Designing a minibinder against TsaE

How does a small protein hold a surface that mixes exposed backbone, greasy side chains and charge? Backbone amides and carbonyls need precisely placed hydrogen-bond partners, nonpolar groups need cover, and charged groups need water or a countercharge. This is the problem posed by our site on TsaE, a tRNA threonylcarbamoyladenosine biosynthesis protein from the Parcubacteria group. All structures and outcomes here are a model's predictions, plausible but untested by experiment.

The target sequence: MEYLSKNIEETKEIGRQLARSGHRVFVFSGELGAGKTSLIQGFAEEIGVFNITSPTFVLMNKYQLKDNRNFCHFDFYRIEDDKEAMFAKEIIFDENNIVCIEWPINEVIPKNAVKVKIEIIDEDKRKIIVDYGK

The starting binder, 71 residues long: GVAELEALLADVERAVEQGASAVFVSPPMPESAQRIVRRIFESVNVAELSPEEKEELLAPLRRELERERAQ

This is the structural model for those sequences.
């Protein structure tokens, strides 16, 4: 499924639609500055988590939701170690967790993860490709 | 290094303000810094802390940064 986003607000709205889809694990790919964080901000706002930012040296931030699930925001940009990958896998595969992943690495990603790619068209416009898998 | 610890401190400050219940640090970070961050989030609910309490919670990480700057 492909979307054309004309601005940051439309990008956030696509994120909200992802959060409503009923899927649990989402992986986001795209260049720095493409809008992965804006997608995740819209996603998180839909489930009650506000002001999400992209960290530099944080592997994961965890937020407790009102329905007793957790929202887990991963950034694998700096991951180097099998221990960190195994830790991440335990959290990602826990059915009580809703998970958004920036900079995914294949070894920890469930086969049924929703794959989201965001591409820069011009200064404001983005192409967002969503593969819900099988 | 000093630059990495400064960035980590900013990340943790933002996570505290966002009401995160846990934060896990990525490499390459000194083991002492990783232990400090883990202890920060072992408390019950960071989001309910006053601004003063949040600053006290961050103090060990600020001290680790100052220690690194002195080297």
């Amino acid at each position: 499924m492909e979307y054309l986003s004309k601005n940051i607000e439309e990008t956030k709205e696509i994120g909200r639609q992802l959060a409503r889809s009923g899927h649990r694990v989402f992986v986001f790919s795209g260049e720095l500055g493409a809008g992965k964080t804006s997608l995740i901000q819209g996603f998180a706002e839909e489930i009650g988590v506000f002001n999400i930012t992209s960290p530099t040296f944080v592997l994961m931030n965890k937020y407790q939701l009102k329905d007793n699930r957790n929202f887990c925001h991963f950034d694998f940009y700096r991951i180097e170690d099998d221990k960190e990958a195994m830790f991440a896998k335990e959290i990602i595969f826990d059915e009580n967790n809703i998970v958004c992943i920036e900079w995914p690495i294949n070894e920890v990603i469930p086969k049924n993860a929703v794959k989201v790619k965001i591409e820069i068209i011009d200064e404001d416009k983005r192409k967002i490709i969503v593969d819900y898998g099988k | 290094g000093v630059a990495e610890l400064e960035a980590l401190l900013a990340d943790v400050e933002r996570a505290v303000e966002q009401g995160a219940s846990a934060v896990f640090v990525s490499p390459p970070m000194p083991e002492s810094a990783q232990r400090i961050v883990r202890r920060i989030f072992e408390s019950v609910n960071v989001a309910e802390l006053s601004p003063e309490e949040k600053e006290e919670l961050l103090a060990p990480l600020r001290r680790e940064l100052e220690r690194e700057r002195a080297q």

The binder's first helix lies along the target loop that carries T53, P55, T56 and F57. A binder strand, including residues 21 to 24, pairs with the target strand at L59, M60 and K62. Every binder residue discussed is numbered 40 or lower, and every target residue 50 or higher. Each design is made from and compared with the parent sequence, the best one so far.

Q: Design 1 shortens two side chains in the first helix. What comes of E4->D/R14->N?

A: It outperforms the start in silico and becomes the parent sequence. D4 rests against target F57 as the glutamate did, while N14 only grazes target T53, which the arginine lay against. Nothing new is contacted, so the contacts leave the gain unexplained.

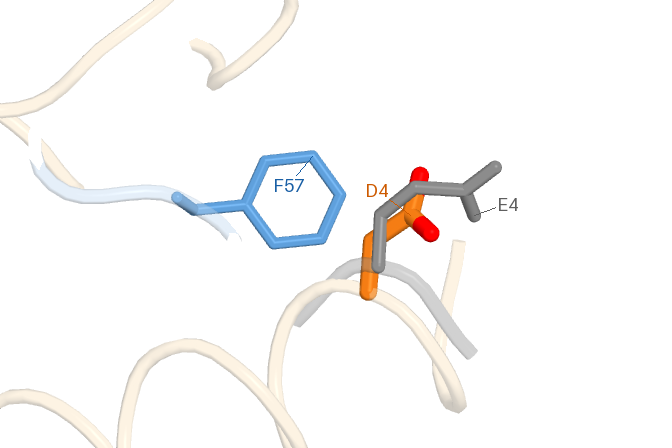
E4->D beside target F57, with the old side chain in gray, the new one in orange and target residues in blue. Each close-up shows one of several predicted models, with close polar atoms joined by dashes; the discussion ignores those that don't recur across predictions.

Q: What happens with S21->W/S26->V, in the strand and the loop after it?

A: The modelled interface deteriorates sharply. W21 reaches target M60, K62 and F87 but keeps only one of the serine's two hydrogen-bond interactions with K62, and binder A22 loses its own pairing there. V26 gives up the serine's bonds to the F57 backbone and makes no lasting contact. Added bulk seems a poor trade for strand pairing.

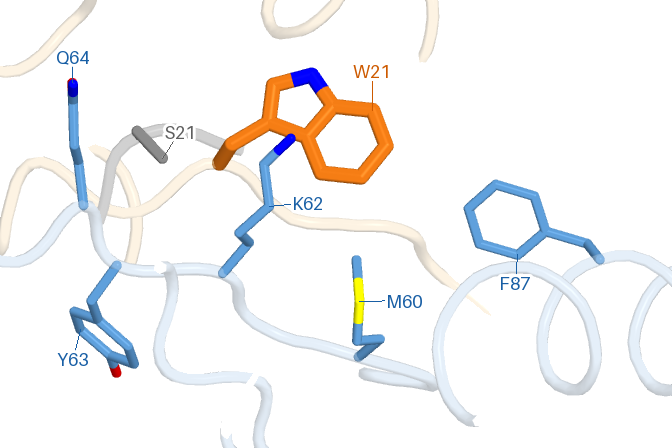
S21->W with target M60, K62, Y63, Q64 and F87.

Q: How does the first helix take D4->N/D11->E?

A: The predicted effect is strongly negative. N4 stays on target F57. D11 was bonded to the backbone of target T56 and F57, and E11 keeps those bonds while adding others to T56 and V58. Yet binder A7 leaves T56, and Q18 loses its bonds to T53 and the N51 backbone. The longer acid may push the helix out of place.

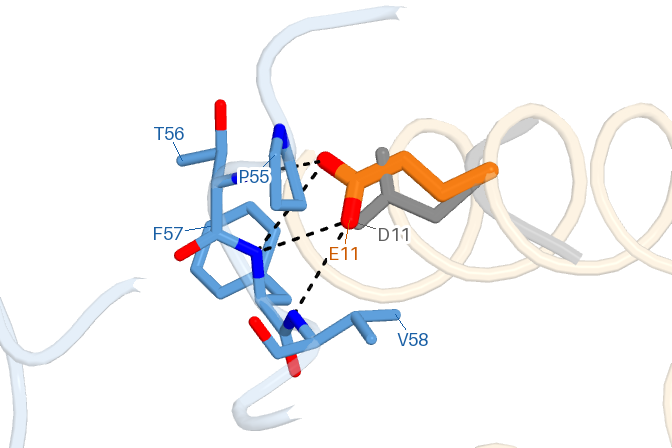
D11->E with target P55, T56, F57 and V58.

Q: Both edits in A22->E/F24->I sit in the strand. What do they do?

A: The modelled interface improves, and both are carried forward. Backbone pairing survives at each position. E22 adds a salt bridge to target K62 and contact with M60, while I24 keeps the phenylalanine's contacts with M60 and F87 and also packs against L59. An acid suits a neighbouring lysine, and a beta-branched residue suits a strand, so either could contribute.

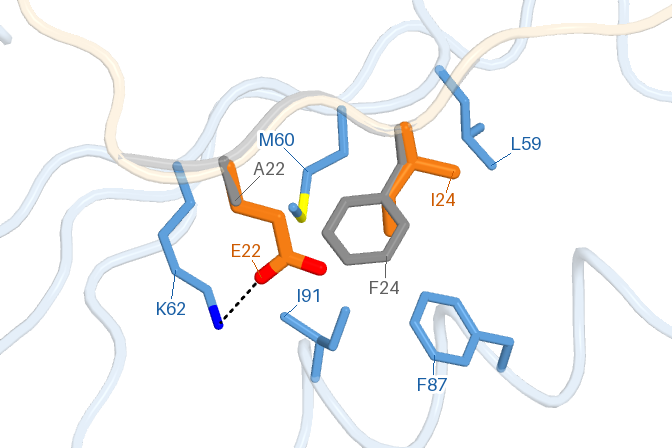
F24->I/A22->E with target L59, M60, K62, F87 and I91.

Q: What of D11->E/A20->S, in the helix and the loop leading to the strand?

A: It underperforms badly in silico, and the parent sequence stands. The model cannot place this binder reliably, so the new contacts are unknown. In the parent, D11 bonds to the target loop and A20 lies against target Y63, and either change might disturb the fit.

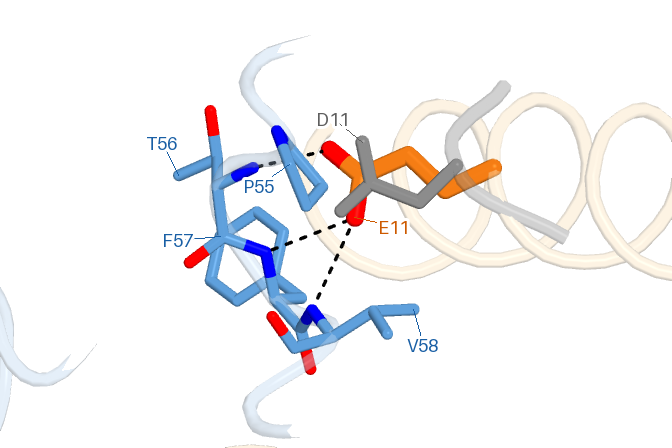
D11->E with target residues P55 through V58.

Q: Design 6 edits the strand and the following loop. How does S21->Q/E22->N/I24->V/P27->Y fare?

A: Here the predicted effect is large and negative. Backbone pairing persists, and V24 touches the same residues as the isoleucine. However, Q21 loses the serine's extra bond to target K62, neutral N22 cannot form the salt bridge, and binder Q18 loses its hydrogen bonds. Y27 trades the proline's packing on target E84 for a backbone bond to it and contact with E80. No single edit can be blamed.

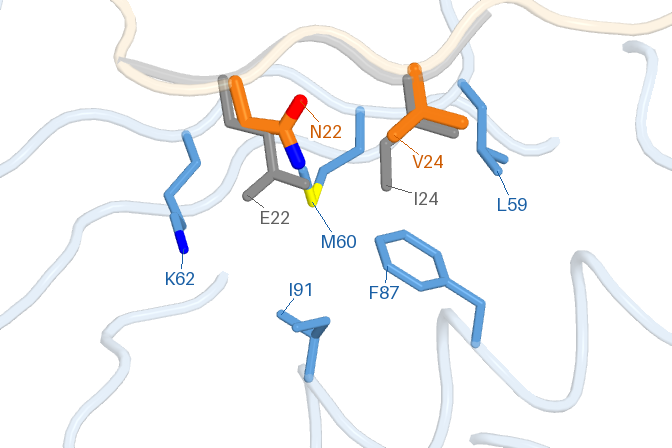
I24->V/E22->N with target L59, M60, K62, F87 and I91.

Q: What follows from A7->I/P28->S/M29->I/I40->M, spread over two helices and a loop?

A: This design outperforms its parent in silico, and all four edits are kept. I7 covers target T56 and F57 as the alanine did, and I29 replaces methionine against F57. S28 scarcely meets the target, and M40 has no stable contact. Nearby, binder S26 now packs against L59 but loses a bond to its backbone and contact with R78. Branched hydrocarbon may fit the F57 ring better, though the contacts do not establish that.

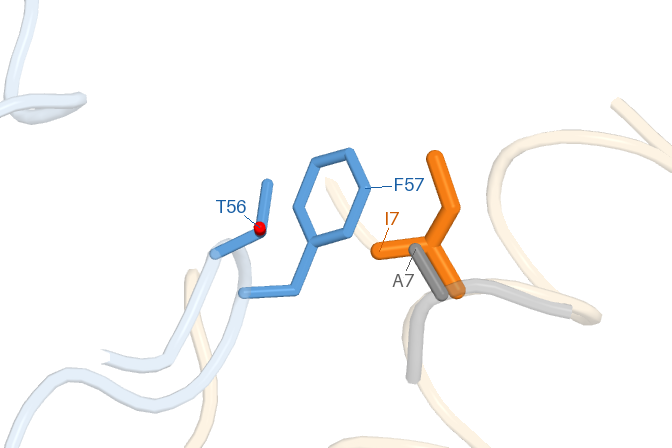
A7->I beside target T56 and F57.

Q: At the end of the first helix, what is the effect of Q18->A/G19->N?

A: The predicted effect is positive, making this the parent sequence. A18 still touches target N51 and Y63, without the glutamine's hydrogen bonds to them. N19, like the glycine, only brushes Y63, and binder N14 settles against T53. Exposed hydrogen bonds compete with water and may have been worth little, while alanine favors a helix.

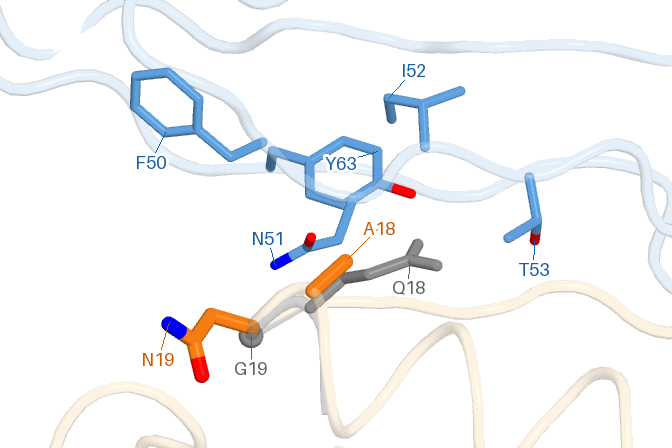
Q18->A/G19->N with target F50, N51, I52, T53 and Y63.

Q: Design 9 puts an aromatic in the helix and a base in the strand. Where does D4->W/E22->K lead?

A: The modelled interface deteriorates severely. W4 touches target F57, as the aspartate did. K22 keeps the backbone pairing but loses the salt bridge and the M60 contact, and it sets a positive charge beside target K62. Repulsion is a plausible cause, although the tryptophan may share the blame.

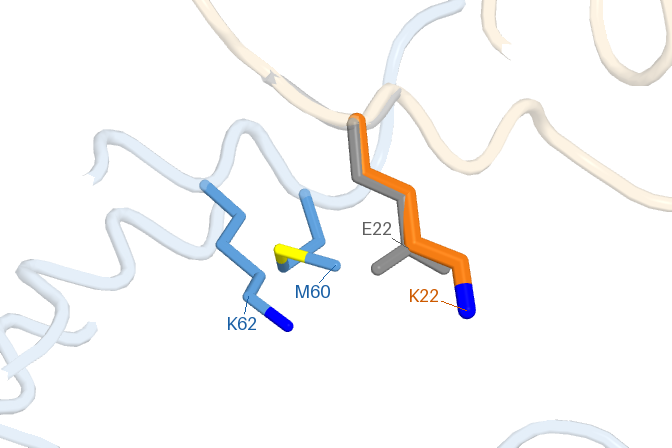
E22->K beside target M60 and K62.

Q: And D11->N/A18->P/V25->Y/P27->A, running from the helix to beyond the strand?

A: It underperforms by a wide margin in silico, with no trustworthy placement to inspect. N11 removes the charge that faced the target loop's backbone, and proline at 18 could distort the helix beside target N51 and Y63. Y25 enlarges a residue that hardly touched the target, and A27 removes the ring that met E84. Any of these could matter.

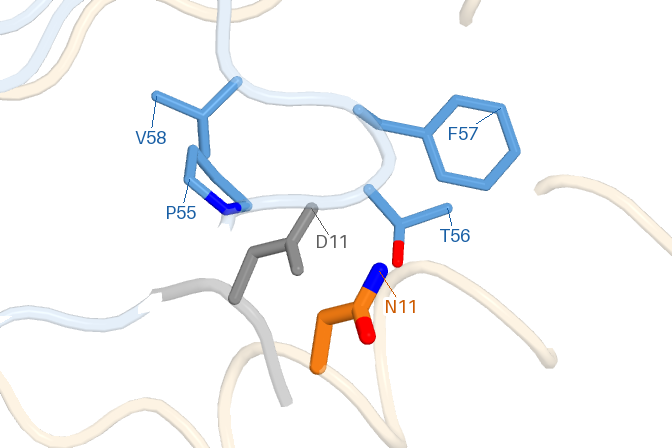
D11->N with target P55, T56, F57 and V58.

Q: What does D4->P/S21->T do to the helix and strand?

A: The predicted effect is about neutral, so the parent sequence stays. P4 still touches target F57, and proline is often tolerated near the start of a helix. T21 retains a hydroxyl and both of the serine's interactions with the K62 backbone.

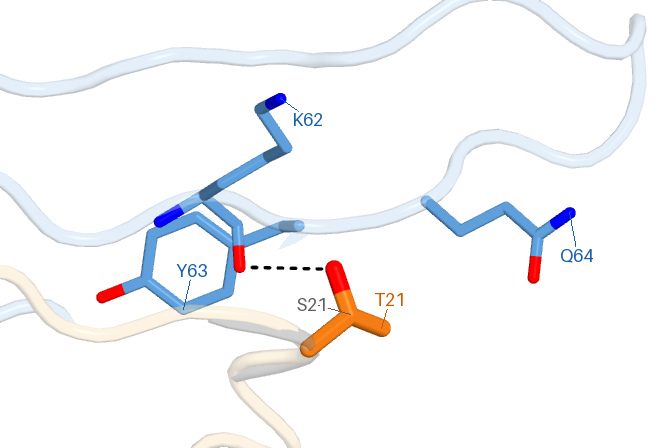
S21->T with target K62, Y63 and Q64.

Q: How does D11->E/A18->I/A20->R/S21->D, along the helix and into the strand, compare?

A: The predicted effect is heavily negative, and the binder's position is too uncertain to read contacts from. Besides lengthening residue 11, the design enlarges both alanines that lay against target Y63 and puts a charge at the strand's entrance. Crowding is possible but not shown.

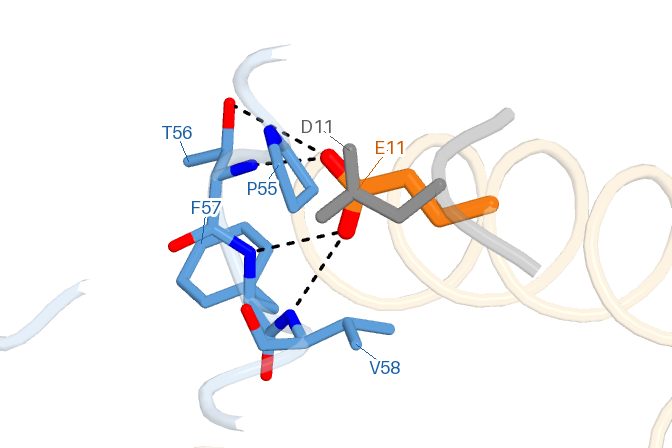
D11->E against the target loop at P55, T56, F57 and V58.

Q: What about N14->L/S21->M/V23->W/S26->E, in the helix, strand and loop?

A: The modelled interface deteriorates greatly, leaving no dependable arrangement. In the parent, N14 meets target T53, S21 pairs with K62, V23 rests on V58 and S26 pairs with F57. The replacements are bulkier and may not fit such close quarters.

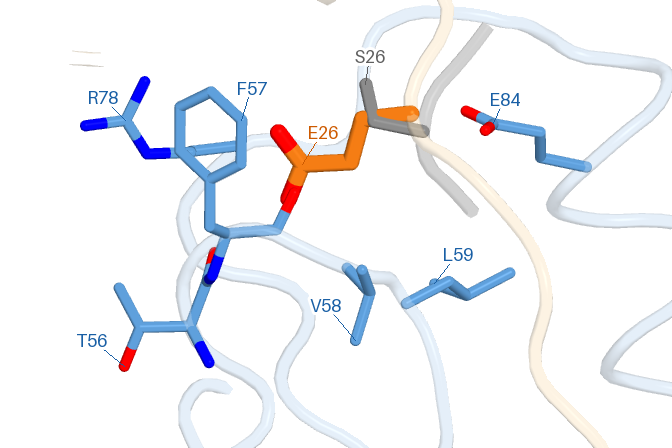
S26->E with target T56, F57, V58, L59, R78 and E84.

Q: Design 14 gives the strand an acid and the loop an aromatic. What results from V23->E/S26->Y?

A: It underperforms its parent drastically in silico, and the model settles on no reliable complex. E23 would put a charge where valine met nonpolar target V58, and Y26 a large ring where serine lay close to F57 and L59. Both are plausible liabilities.

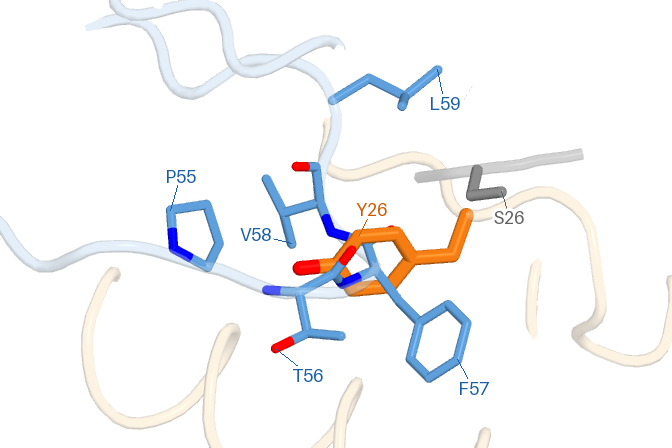
S26->Y, overlaid on the parent's pose, with target P55, T56, F57, V58 and L59.

Q: What happens when the helix and strand receive N14->S/S21->E?

A: The modelled interface is essentially unchanged, and neither edit is kept. S14 touches target T53 as the asparagine did. E21 loses the serine's extra bond but preserves backbone pairing with K62, which suggests that the hydroxyl is dispensable and a longer side chain can fit.

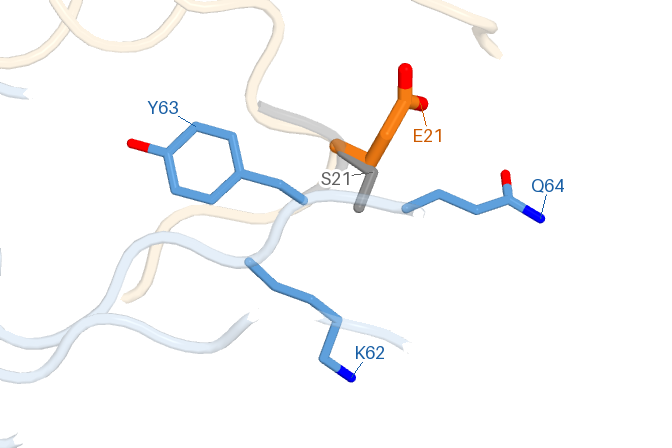
S21->E with target K62, Y63 and Q64.

Q: How does D11->E/P27->Q play out, in the helix and the loop after the strand?

A: The design underperforms in silico. Q27 keeps contact with target E84 and adds a backbone bond to it. E11 again adds hydrogen bonds to T56 and V58, but it stops packing against V58, and binder I7 comes away from T56. This echoes design 3 and suggests that reach matters more than extra bonds, although E11 never appears alone.

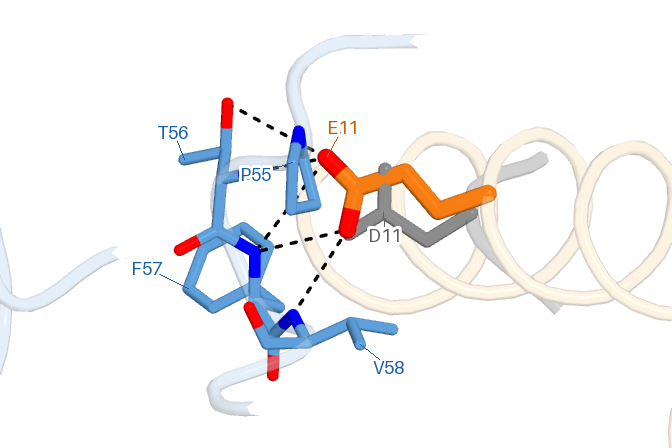
D11->E beside target P55, T56, F57 and V58.

Q: What comes of E22->Y/S26->G, in the strand and the following loop?

A: In silico it performs about as well as the parent sequence, which is retained. Y22 still pairs with and lies against target K62, but loses the salt bridge and the M60 contact. G26 keeps the backbone bond to F57 without the serine's packing. Binder D11 gains a bond to V58, while A18 leaves Y63. The salt bridge therefore appears optional, and smallness may be what position 26 needs.

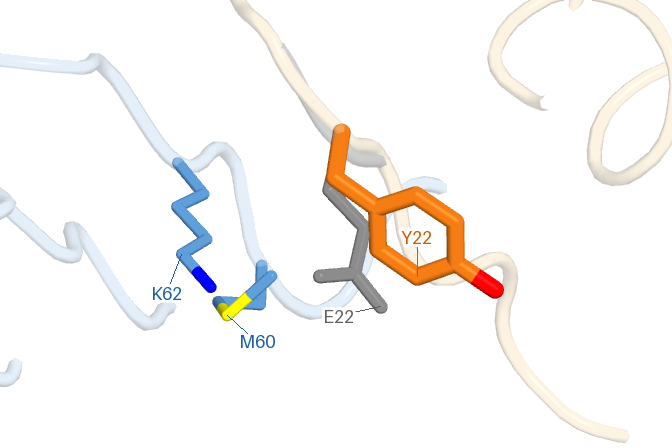
E22->Y beside target M60 and K62.

The best design overall is design 8, which far outperforms the start in silico and has a confidently modelled interface. It combines the edits of designs 1, 4, 7 and 8.

Its sequence: GVADLEILLADVENAVEANASEVIVSPSIPESAQRIVRRMFESVNVAELSPEEKEELLAPLRRELERERAQ

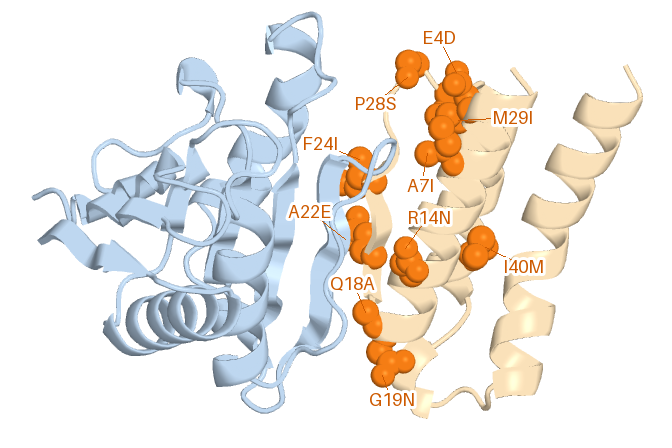
The whole final complex, with the target in pale blue, the binder in pale orange and side chains that differ from the start as orange spheres.

So what does this target want? Since the edits came in groups, each preference is an inference. The predictions favor a binder strand whose backbone pairs with target K62 through positions 21 and 22, and with L59 and M60 through position 24, followed by a bond from position 26 to F57. Along it they favor valine at 23 against V58, isoleucine at 24 against M60 and F87, serine or glycine at 26, and proline at 27 beside E84. Glutamate or tyrosine suits 22, and serine, threonine or glutamate suits 21.

On the helix, the predictions favor aspartate at 11 facing the backbone of target T56 and F57, a small polar residue at 14 beside T53, and alanines at 18 and 20 against Y63. Isoleucines at 7 and at loop position 29 cover F57. They argue against lengthening D11, enlarging 26, placing a charge or a large ring at 23, and setting a lysine opposite target K62.